User: The target is an NADPH-dependent FMN reductase from Chryseobacterium, or perhaps one domain of it. Its sequence comes first, then the starting antibody's heavy-chain and light-chain variable domains.
Target: MYDDLSALPHFDTSLTDRDTPDEVLNIREKIEHSAGVLFSTPEYIFSIPSRLKNLLEWCVSTTVFSGKQVAVITASADGEKGHEELVMILKTLGATIEHQHQLLIKGIKGRFKDGLLENNTFARVSTLITDFESVVSHN
Starting antibody: VH: QVQLQQPGAELVKPGASVKLSCKASGYTSPAYLDHWVKQRPGHGLEWIGEIFLEYGYANYNEKIQKKATLTADKSSSTAFMQLSSLTSEDSAVYYCARFITPLGEYVWGAGTTVTVSS VL: DILLTQSPAILSVSPGERVSFSCRASQSVLYNLHWYQQRTNGSPRLLIKYASLLVSGIPSRFSGSGSGTDFTLSINSVESEDIANYYCQQDQDAPLTFGSGTKLEIK

Here is the predicted structure of the unmutated complex.
């Protein structure tokens, strides 16, 4: 699990292939050696968060996502545009994203009861995660 | 291959209860969700609810009158639906359907025909 | 609730014709839309999963397309065994919902 993208420096094209910051090299390596990558992200201003976009920009010059099994869960008030954007970017980077490994959770703040995710949303998320784990472990 | 076994028919009197079963045969590694669907004669398909076999948590269709209570026995891969306070409107075929991994597909039982008659 | 609207209610075609079934969702379901065939006295049979993925054992004359809110099931050359009701179903959000169905008749 990688959940603190604030440690990544802003993308710099002059550093993508040489003198690349250690934080960037570290996350590229983790992606490269993973069996699959699950993205869980909100939407900001009809797009993916800037820190997530920054991570993806650091990966453009690499093959870490080529043929990589990827799942995407977008959770926000709406999220359609951000979801579409993230899937498009990841496919452009060469990722494999199955239809069943995509989920859009609208109205995420209203899906918690007593601090716990409601059973319906938990069911949709758990089904996706279980199927994704089965697919990536079979490879 | 996975098959879901449901009893073929149940005849019950108005006001009574019946407990329907849905047992998987074959390998069913953690099939998290067993779904139940009602179909009255001449009508479409109506989702009743779902239950996690692993955890026993259930979700119900809040837009219809709750007649059902879902339970599960994880060790036997069996899901149960108890229907209570039965009326003639509850006469229907009741299907179970289960999402099976890594197949990534819903597998359906043949259904149980429940007839409520005096 | 996500309403699925199927049209038309009845399709009447000749053997060998191409036929298409329409399903519209009241809000986006991404690809979480599935198609079923139900013959008289039969249980639902999954044909197409996740909008367009053909289920193993289903004849290749069946196909599905669409995403978001508009979905189509197609049979490229209808056979007499295809007489049935056809339903779409979404599992994007609970309650899970089905369309009202389209009955396929052969002239």
């Amino acid at each position: 699990m990688y959940d603190d993208l604030s440690a990544l420096p802003h993308f710099d094209t002059s550093l993508t292939d040489r003198d690349t910051p250690d934080e960037v090299l570290n996350i590229r390596e983790k992606i490269e050696h993973s069996a699959g990558v699950l993205f869980s992200t909100p939407e900001y201003i009809f797009s993916i968060p800037s820190r997530l976009k920054n991570l993806l920009e650091w990966c453009v010059s690499t093959t870490v996502f080529s043929g990589k099994q990827v799942a995407v869960i977008t959770a926000s008030a709406d999220g359609e545009k951000g979801h579409e954007e993230l899937v498009m970017i990841l496919k452009t980077l060469g990722a494999t994203i199955e239809h069943q490994h995509q989920l859009l959770i609208k109205g995420i703040k209203g899906r918690f009861k007593d601090g716990l995710l409601e059973n319906n949303t938990f069911a949709r998320v758990s089904t996706l995660i279980t199927d994704f784990e089965s697919v990536v472990s079979h490879n | 291959q996975v098959q879901l076994q449901q009893p073929g028919a149940e005849l019950v009197k108005p006001g009574a209860s019946v407990k329907l079963s849905c047992k998987a045969s074959g390998y069913t590694s953690p099939a998290y969700l067993d779904h139940w669907v009602k179909q009255r004669p001449g009508h479409g398909l109506e989702w009743i609810g779902e239950i996690f076999l692993e955890y026993g948590y259930a979700n119900y269709n809040e837009k219809i009158q709750k007649k059902a209570t879902l339970t599960a026995d994880k060790s036997s891969s069996t899901a149960f639906m108890q229907l209570s306070s039965l009326t003639s409107e509850d006469s229907a075929v009741y299907y179970c359907a289960r999402f099976i991994t890594p197949l990534g597909e819903y597998v359906w039982g043949a259904g149980t025909t429940v007839t409520v008659s005096s | 609730d996500i309403l699925l609207t199927q049209s038309p209610a009845i399709l009447s075609v000749s053997p060998g014709e191409r036929v298409s079934f329409s399903c519209r969702a009241s809000q986006s379901v991404l690809y979480n839309l599935h198609w079923y065939q139900q013959r008289t006295n039969g249980s639902p049979r999954l044909l197409i999963k996740y909008a367009s993925l053909l289920v193993s054992g289903i004849p290749s004359r069946f196909s599905g397309s669409g995403s978001g809110t508009d979905f189509t099931l197609s049979i490229n050359s209808v056979e007499s065994e295809d007489i049935a009701n056809y339903y779409c179903q979404q599992d994007q959000d609970a309650p899970l919902t089905f369309g009202s169905g389209t009955k396929l008749e052969i002239k």
Where does the antibody sit?

Reply: On a surface built from helices, a strand and a loop. Numbering runs sequentially along each chain. The heavy-chain covers target N119 to D131: E50 forms a salt bridge with R124, F52 and Y55 pack around F122, and F99 lies against T127. The light-chain covers the loop at H99 and Q100 and the strand at Q102 to L104, using L30, Y31 and Y50, while D93 pairs with R111. Structures and binding changes alike are a computer model's predictions; nobody has observed them.

User: Start with light-chain Y50N. Is this mutant predicted to bind more tightly than the template?

Reply: No, far less tightly, by prediction. In the template, Y50 packs on target H99 and Q100, and its backbone hydrogen-bonds to H99. With N50 the model finds no dependable placement. Asparagine is smaller and has no aromatic ring, which probably costs the packing. The template stays unchanged.

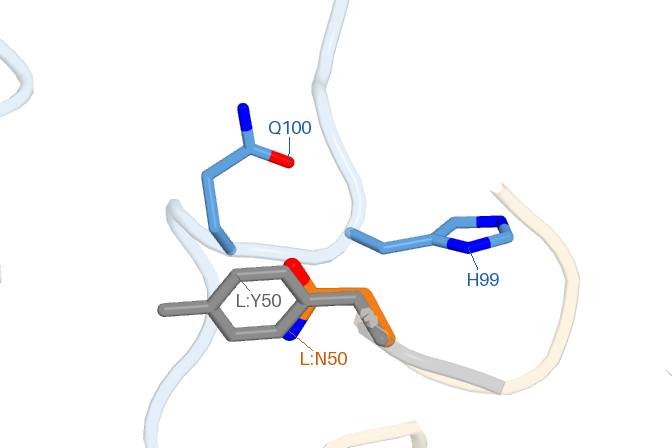
Light-chain Y50N beside target H99 and Q100, laid onto the earlier pose, with the old side chain gray, the new one orange and target residues blue. Only one of the repeated predictions is pictured each time, with dashes for its possible hydrogen bonds; a bond that most other predictions lack is treated as absent in the text.

User: Next, heavy-chain F99H with P102T. Does the pair do anything to predicted binding?

Reply: Not really; it's predicted to be neutral. F99 gives up its packing on target T127, and H99 finds no lasting partner. T102, though, gains a backbone hydrogen bond to D131, where P102 made only slight contact. One gain may offset the other loss, but the two substitutions aren't separated. Neither is kept.

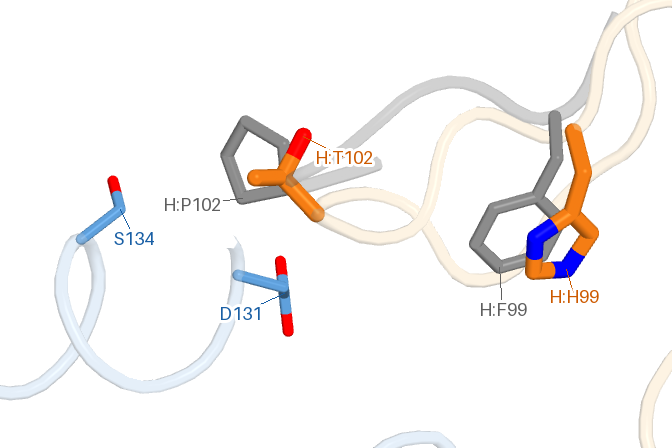
Heavy-chain F99H and P102T near target D131 and S134.

User: Take heavy-chain E50P together with light-chain Y31W. Does that mutant gain or lose predicted affinity?

Reply: It loses a great deal of predicted affinity, and the model can't place it reliably. E50 had a salt bridge with target R124, and Y31 packed on H99 and Q102. Proline carries no charge, so the salt bridge cannot form. Tryptophan is still aromatic but bulkier, and its share of the damage is unknown. The template stands.

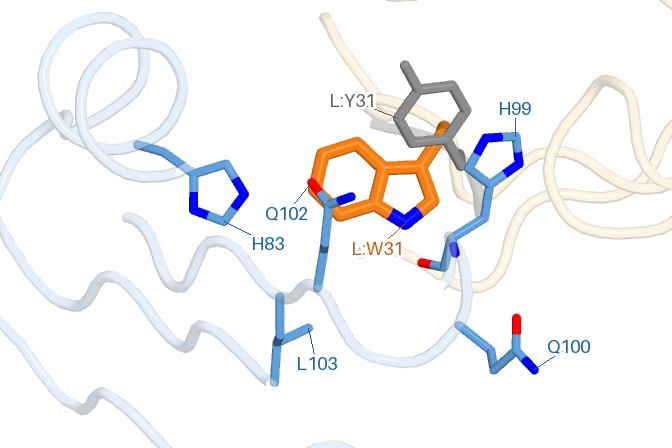
Light-chain Y31W, laid onto the earlier pose, with target H83, H99, Q100, Q102 and L103.

User: What about heavy-chain L103K? Is it predicted to bind more tightly than the template?

Reply: No, just as tightly, according to the model. Neither L103 nor K103 holds a steady contact with the target, so swapping a greasy side chain for a charged one has little to act on here. The substitution isn't carried forward.

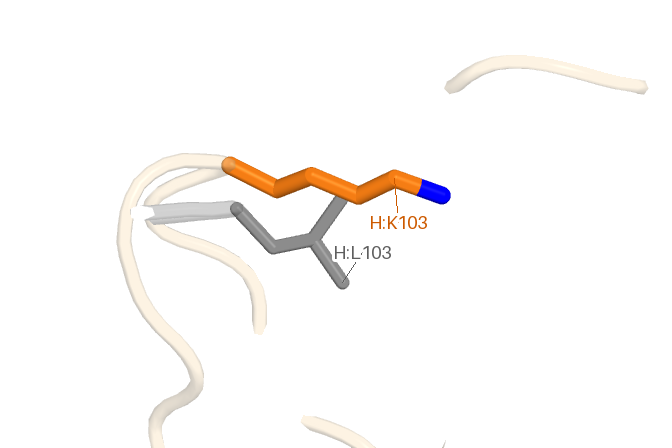
Heavy-chain L103K, with no target residue close enough to be drawn.

User: And heavy-chain L33G: does it change predicted binding at all?

Reply: Not noticeably; the prediction is neutral, although the pose shifts. L33 only grazed target A123, R124 and T127, and G33 has no steady contact. The shift costs the E50 salt bridge with R124 and N59's contacts with N119. In return, A31 gains a backbone hydrogen bond to T127, Y55 reaches S126 and F99 reaches Q100. These exchanges may roughly balance. The template keeps L33.

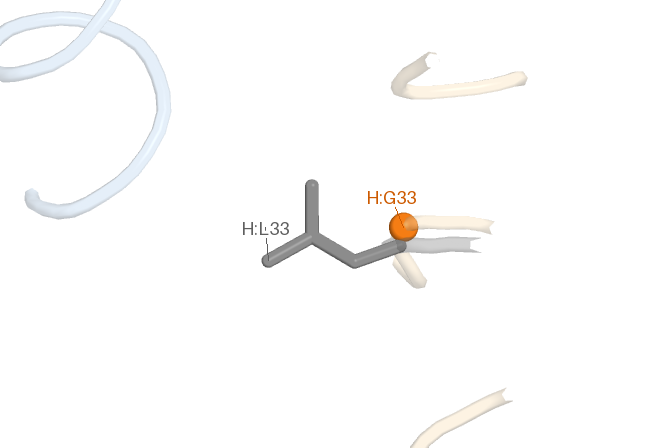
Heavy-chain L33G in its shifted pose, with no target residue close enough to be drawn.

User: Back to light-chain position 50, now with Y50E. Does it gain or lose predicted affinity?

Reply: It loses affinity, and by a large margin in the model. Again the packing on target H99 and Q100 has no reliable replacement. Glutamate brings a negative charge but, like asparagine, no aromatic ring, so the ring is plausibly what matters. Y50 stays.

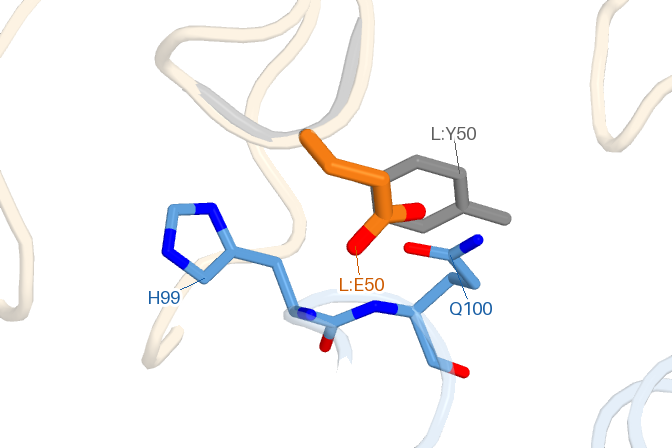
Light-chain Y50E, laid onto the earlier pose, beside target H99 and Q100.

User: Now heavy-chain F52G plus light-chain Y31R. Would this mutant bind more tightly?

Reply: No, much less tightly, the model predicts, with no trustworthy pose. F52 packed on target F122, A123 and S126, and glycine has no side chain to fill that space. Y31's aromatic contact with H99 and Q102 is replaced by a positive charge. Either change could hurt, and the pair can't say which does. Both are dropped.

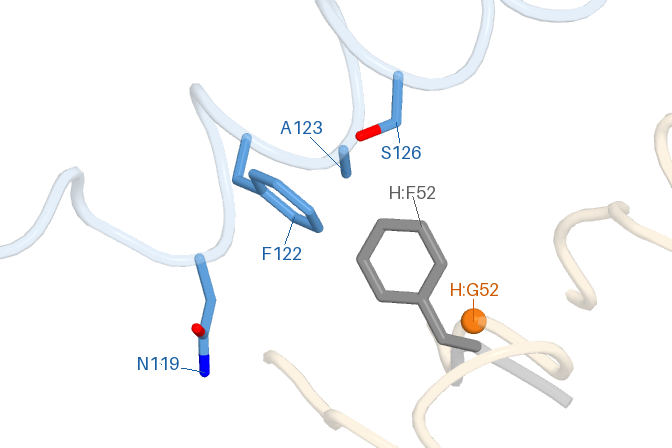
Heavy-chain F52G, laid onto the earlier pose, near target N119, F122, A123 and S126.

User: Try light-chain S52D and A94G together. Any effect on predicted binding?

Reply: Yes, the pair is predicted to strengthen it, so both join the template. The direct contacts don't explain why: S52 barely met target H99 and D52 has no steady contact, while A94's packing on N120 fades to a light touch at G94. Elsewhere, heavy-chain Y57 and N59 gain hydrogen bonds to N119 and N120, though F99 leaves T127. Credit can't be divided between the two.

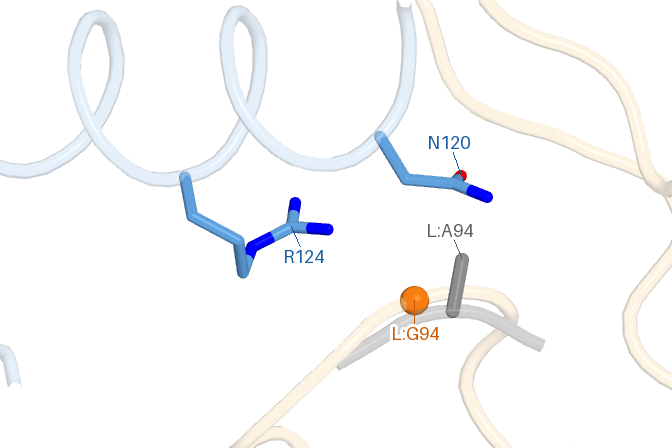
Light-chain A94G near target N120 and R124.

User: From that new template, heavy-chain Y57P with light-chain Y31N. Is affinity predicted to rise or fall?

Reply: It falls sharply in the prediction, and the pose becomes unreliable. Y57 hydrogen-bonded to target N119 and packed on F122; Y31 now touched H99 only lightly. Proline is smaller, lacks the hydroxyl and is rigid, so it may serve poorly at 57, but N31 came with it and the blame stays shared. The template is unchanged.

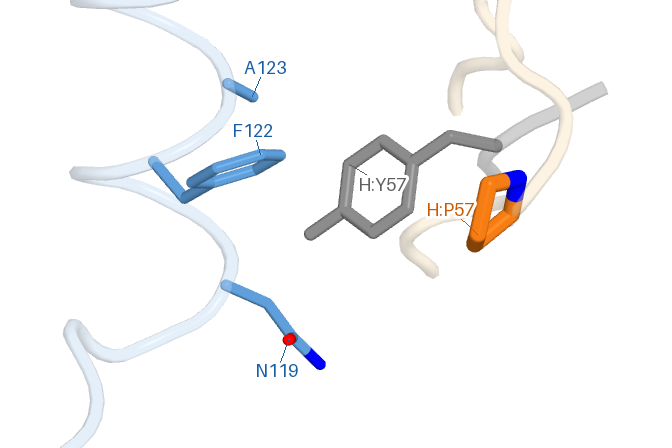
Heavy-chain Y57P, laid onto the earlier pose, with target N119, F122 and A123.

User: Does light-chain L53K bind more tightly than the template, by prediction?

Reply: Yes, more tightly, and K53 is carried forward. Both L53 and K53 pack on target H99, so the contact itself barely changes. Lysine adds a positive charge close to target E98, which may help, though no contact with E98 is seen. Heavy-chain F99 also returns to T127, while T101 loses a hydrogen bond to D131.

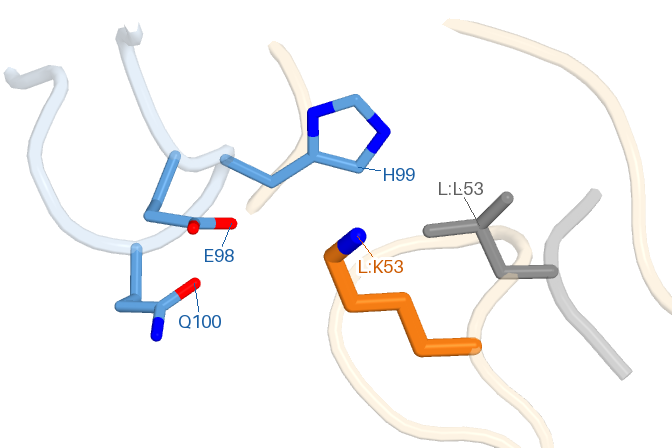
Light-chain L53K near target E98, H99 and Q100.

User: Then heavy-chain F99Y by itself. Does it affect predicted binding?

Reply: Hardly; it's predicted to be neutral. F99 packs on target T127 and D131, and Y99 keeps only T127. The ring is preserved, which may be why little changes, and the added hydroxyl finds no partner in this pose. The template keeps F99.

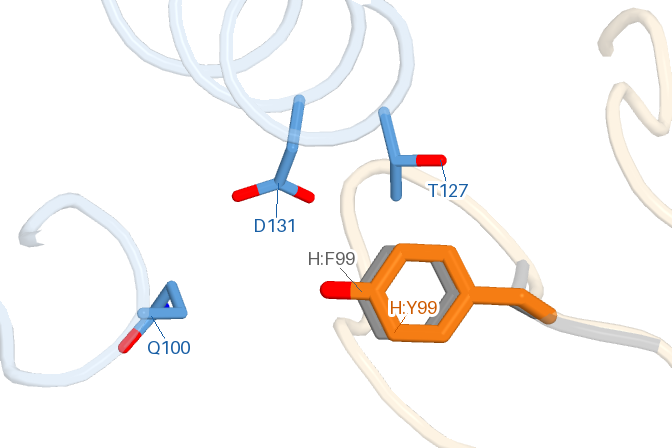
Heavy-chain F99Y with target Q100, T127 and D131.

User: Light-chain Y31S with D93E: is affinity gained or lost?

Reply: Lost, and heavily, in the model's estimate. E93 keeps the salt bridge with target R111, as expected from its matching charge. S31, however, loses Y31's packing on H99, so the missing ring is the likelier culprit, though the pair doesn't prove it. Heavy-chain F99 also drops T127 and D131. Neither substitution is kept.

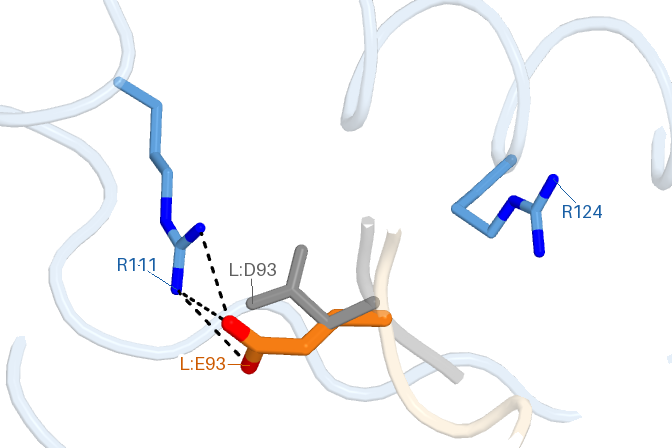
Light-chain D93E near target R111 and R124.

User: Heavy-chain G104H along with light-chain Y31L. Is this mutant predicted to bind more tightly?

Reply: No, far less tightly, even though H104 gains hydrogen bonds to target Q100 and D131 where G104 made only faint contact. L31 is greasy but not aromatic, and it merely brushes H99. Heavy-chain F99 again loses T127 and D131. The new contacts evidently don't compensate, but which substitution does the harm is unresolved. The template holds.

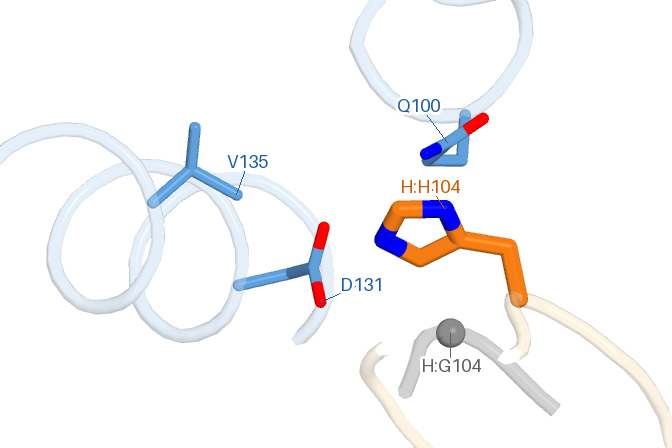
Heavy-chain G104H with target Q100, D131 and V135.

User: Now three heavy-chain substitutions at once: Y57L, F99Y and P102G. Do they alter predicted binding?

Reply: Yes, they are predicted to strengthen it, and all three enter the template. L57 gives up Y57's contacts with target N119 but still packs on F122, a greasy match. Y99 holds T127 and D131 and now hydrogen-bonds to D131. G102 trades P102's packing on S134 and H138 for a backbone hydrogen bond to D131. F99Y alone was neutral, so the gain probably needs one or both partners.

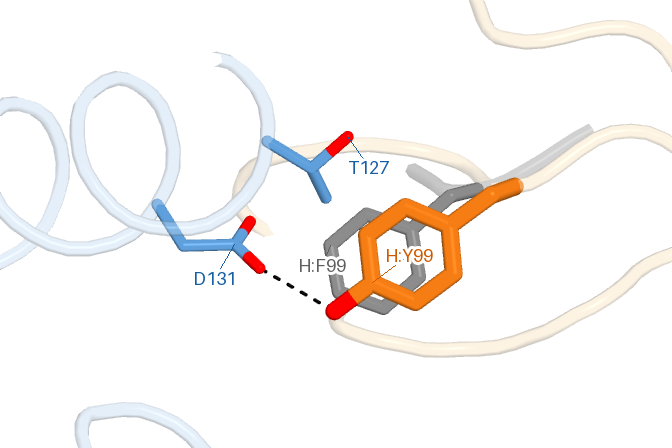
Heavy-chain F99Y near target T127 and D131.

User: Which design comes out best overall?

Reply: That three-substitution mutant, which also carries light-chain S52D, L53K and A94G. Its predicted improvement over the starting antibody is large.
Best design: VH: QVQLQQPGAELVKPGASVKLSCKASGYTSPAYLDHWVKQRPGHGLEWIGEIFLEYGLANYNEKIQKKATLTADKSSSTAFMQLSSLTSEDSAVYYCARYITGLGEYVWGAGTTVTVSS VL: DILLTQSPAILSVSPGERVSFSCRASQSVLYNLHWYQQRTNGSPRLLIKYADKLVSGIPSRFSGSGSGTDFTLSINSVESEDIANYYCQQDQDGPLTFGSGTKLEIK

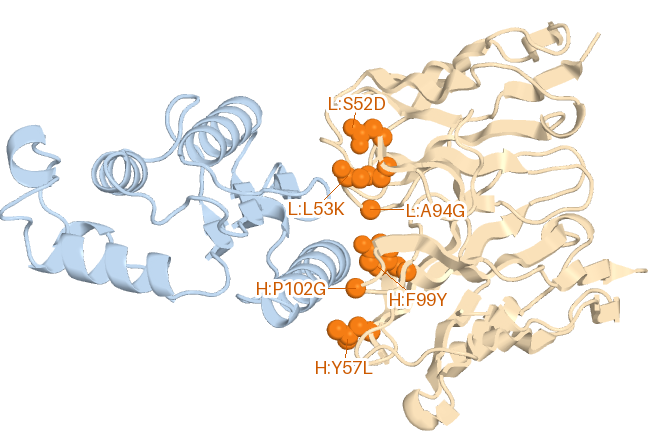
The whole final complex, target pale blue and binder pale orange, with side chains that differ from the start as orange spheres.

User: So what does this target want from a binder?

Reply: The predictions favor an aromatic residue at light-chain 50, against target H99 and Q100; both replacements there fail badly on their own. Tyrosine also looks best at light-chain 31, since W, R, N, S and L all sit in much weaker mutants, though each had a partner. Light-chain 53 favors lysine beside H99, and an acid at 93 suits R111.

On the heavy-chain, a large greasy or aromatic residue at 52 seems right for F122 and its neighbors. Position 57 accepts leucine in a winning combination, while proline appears only in a losing one. An acid at 50 can pair with R124, but its worth is uncertain, because the L33G mutant loses that bridge at no predicted cost. Position 99 is forgiving, and glycine at 102 is worth keeping alongside Y99 and L57.

What to avoid is stripping the rings that face H99, or counting new hydrogen bonds as proof of tighter binding: G104H gains them in a mutant predicted to be far weaker.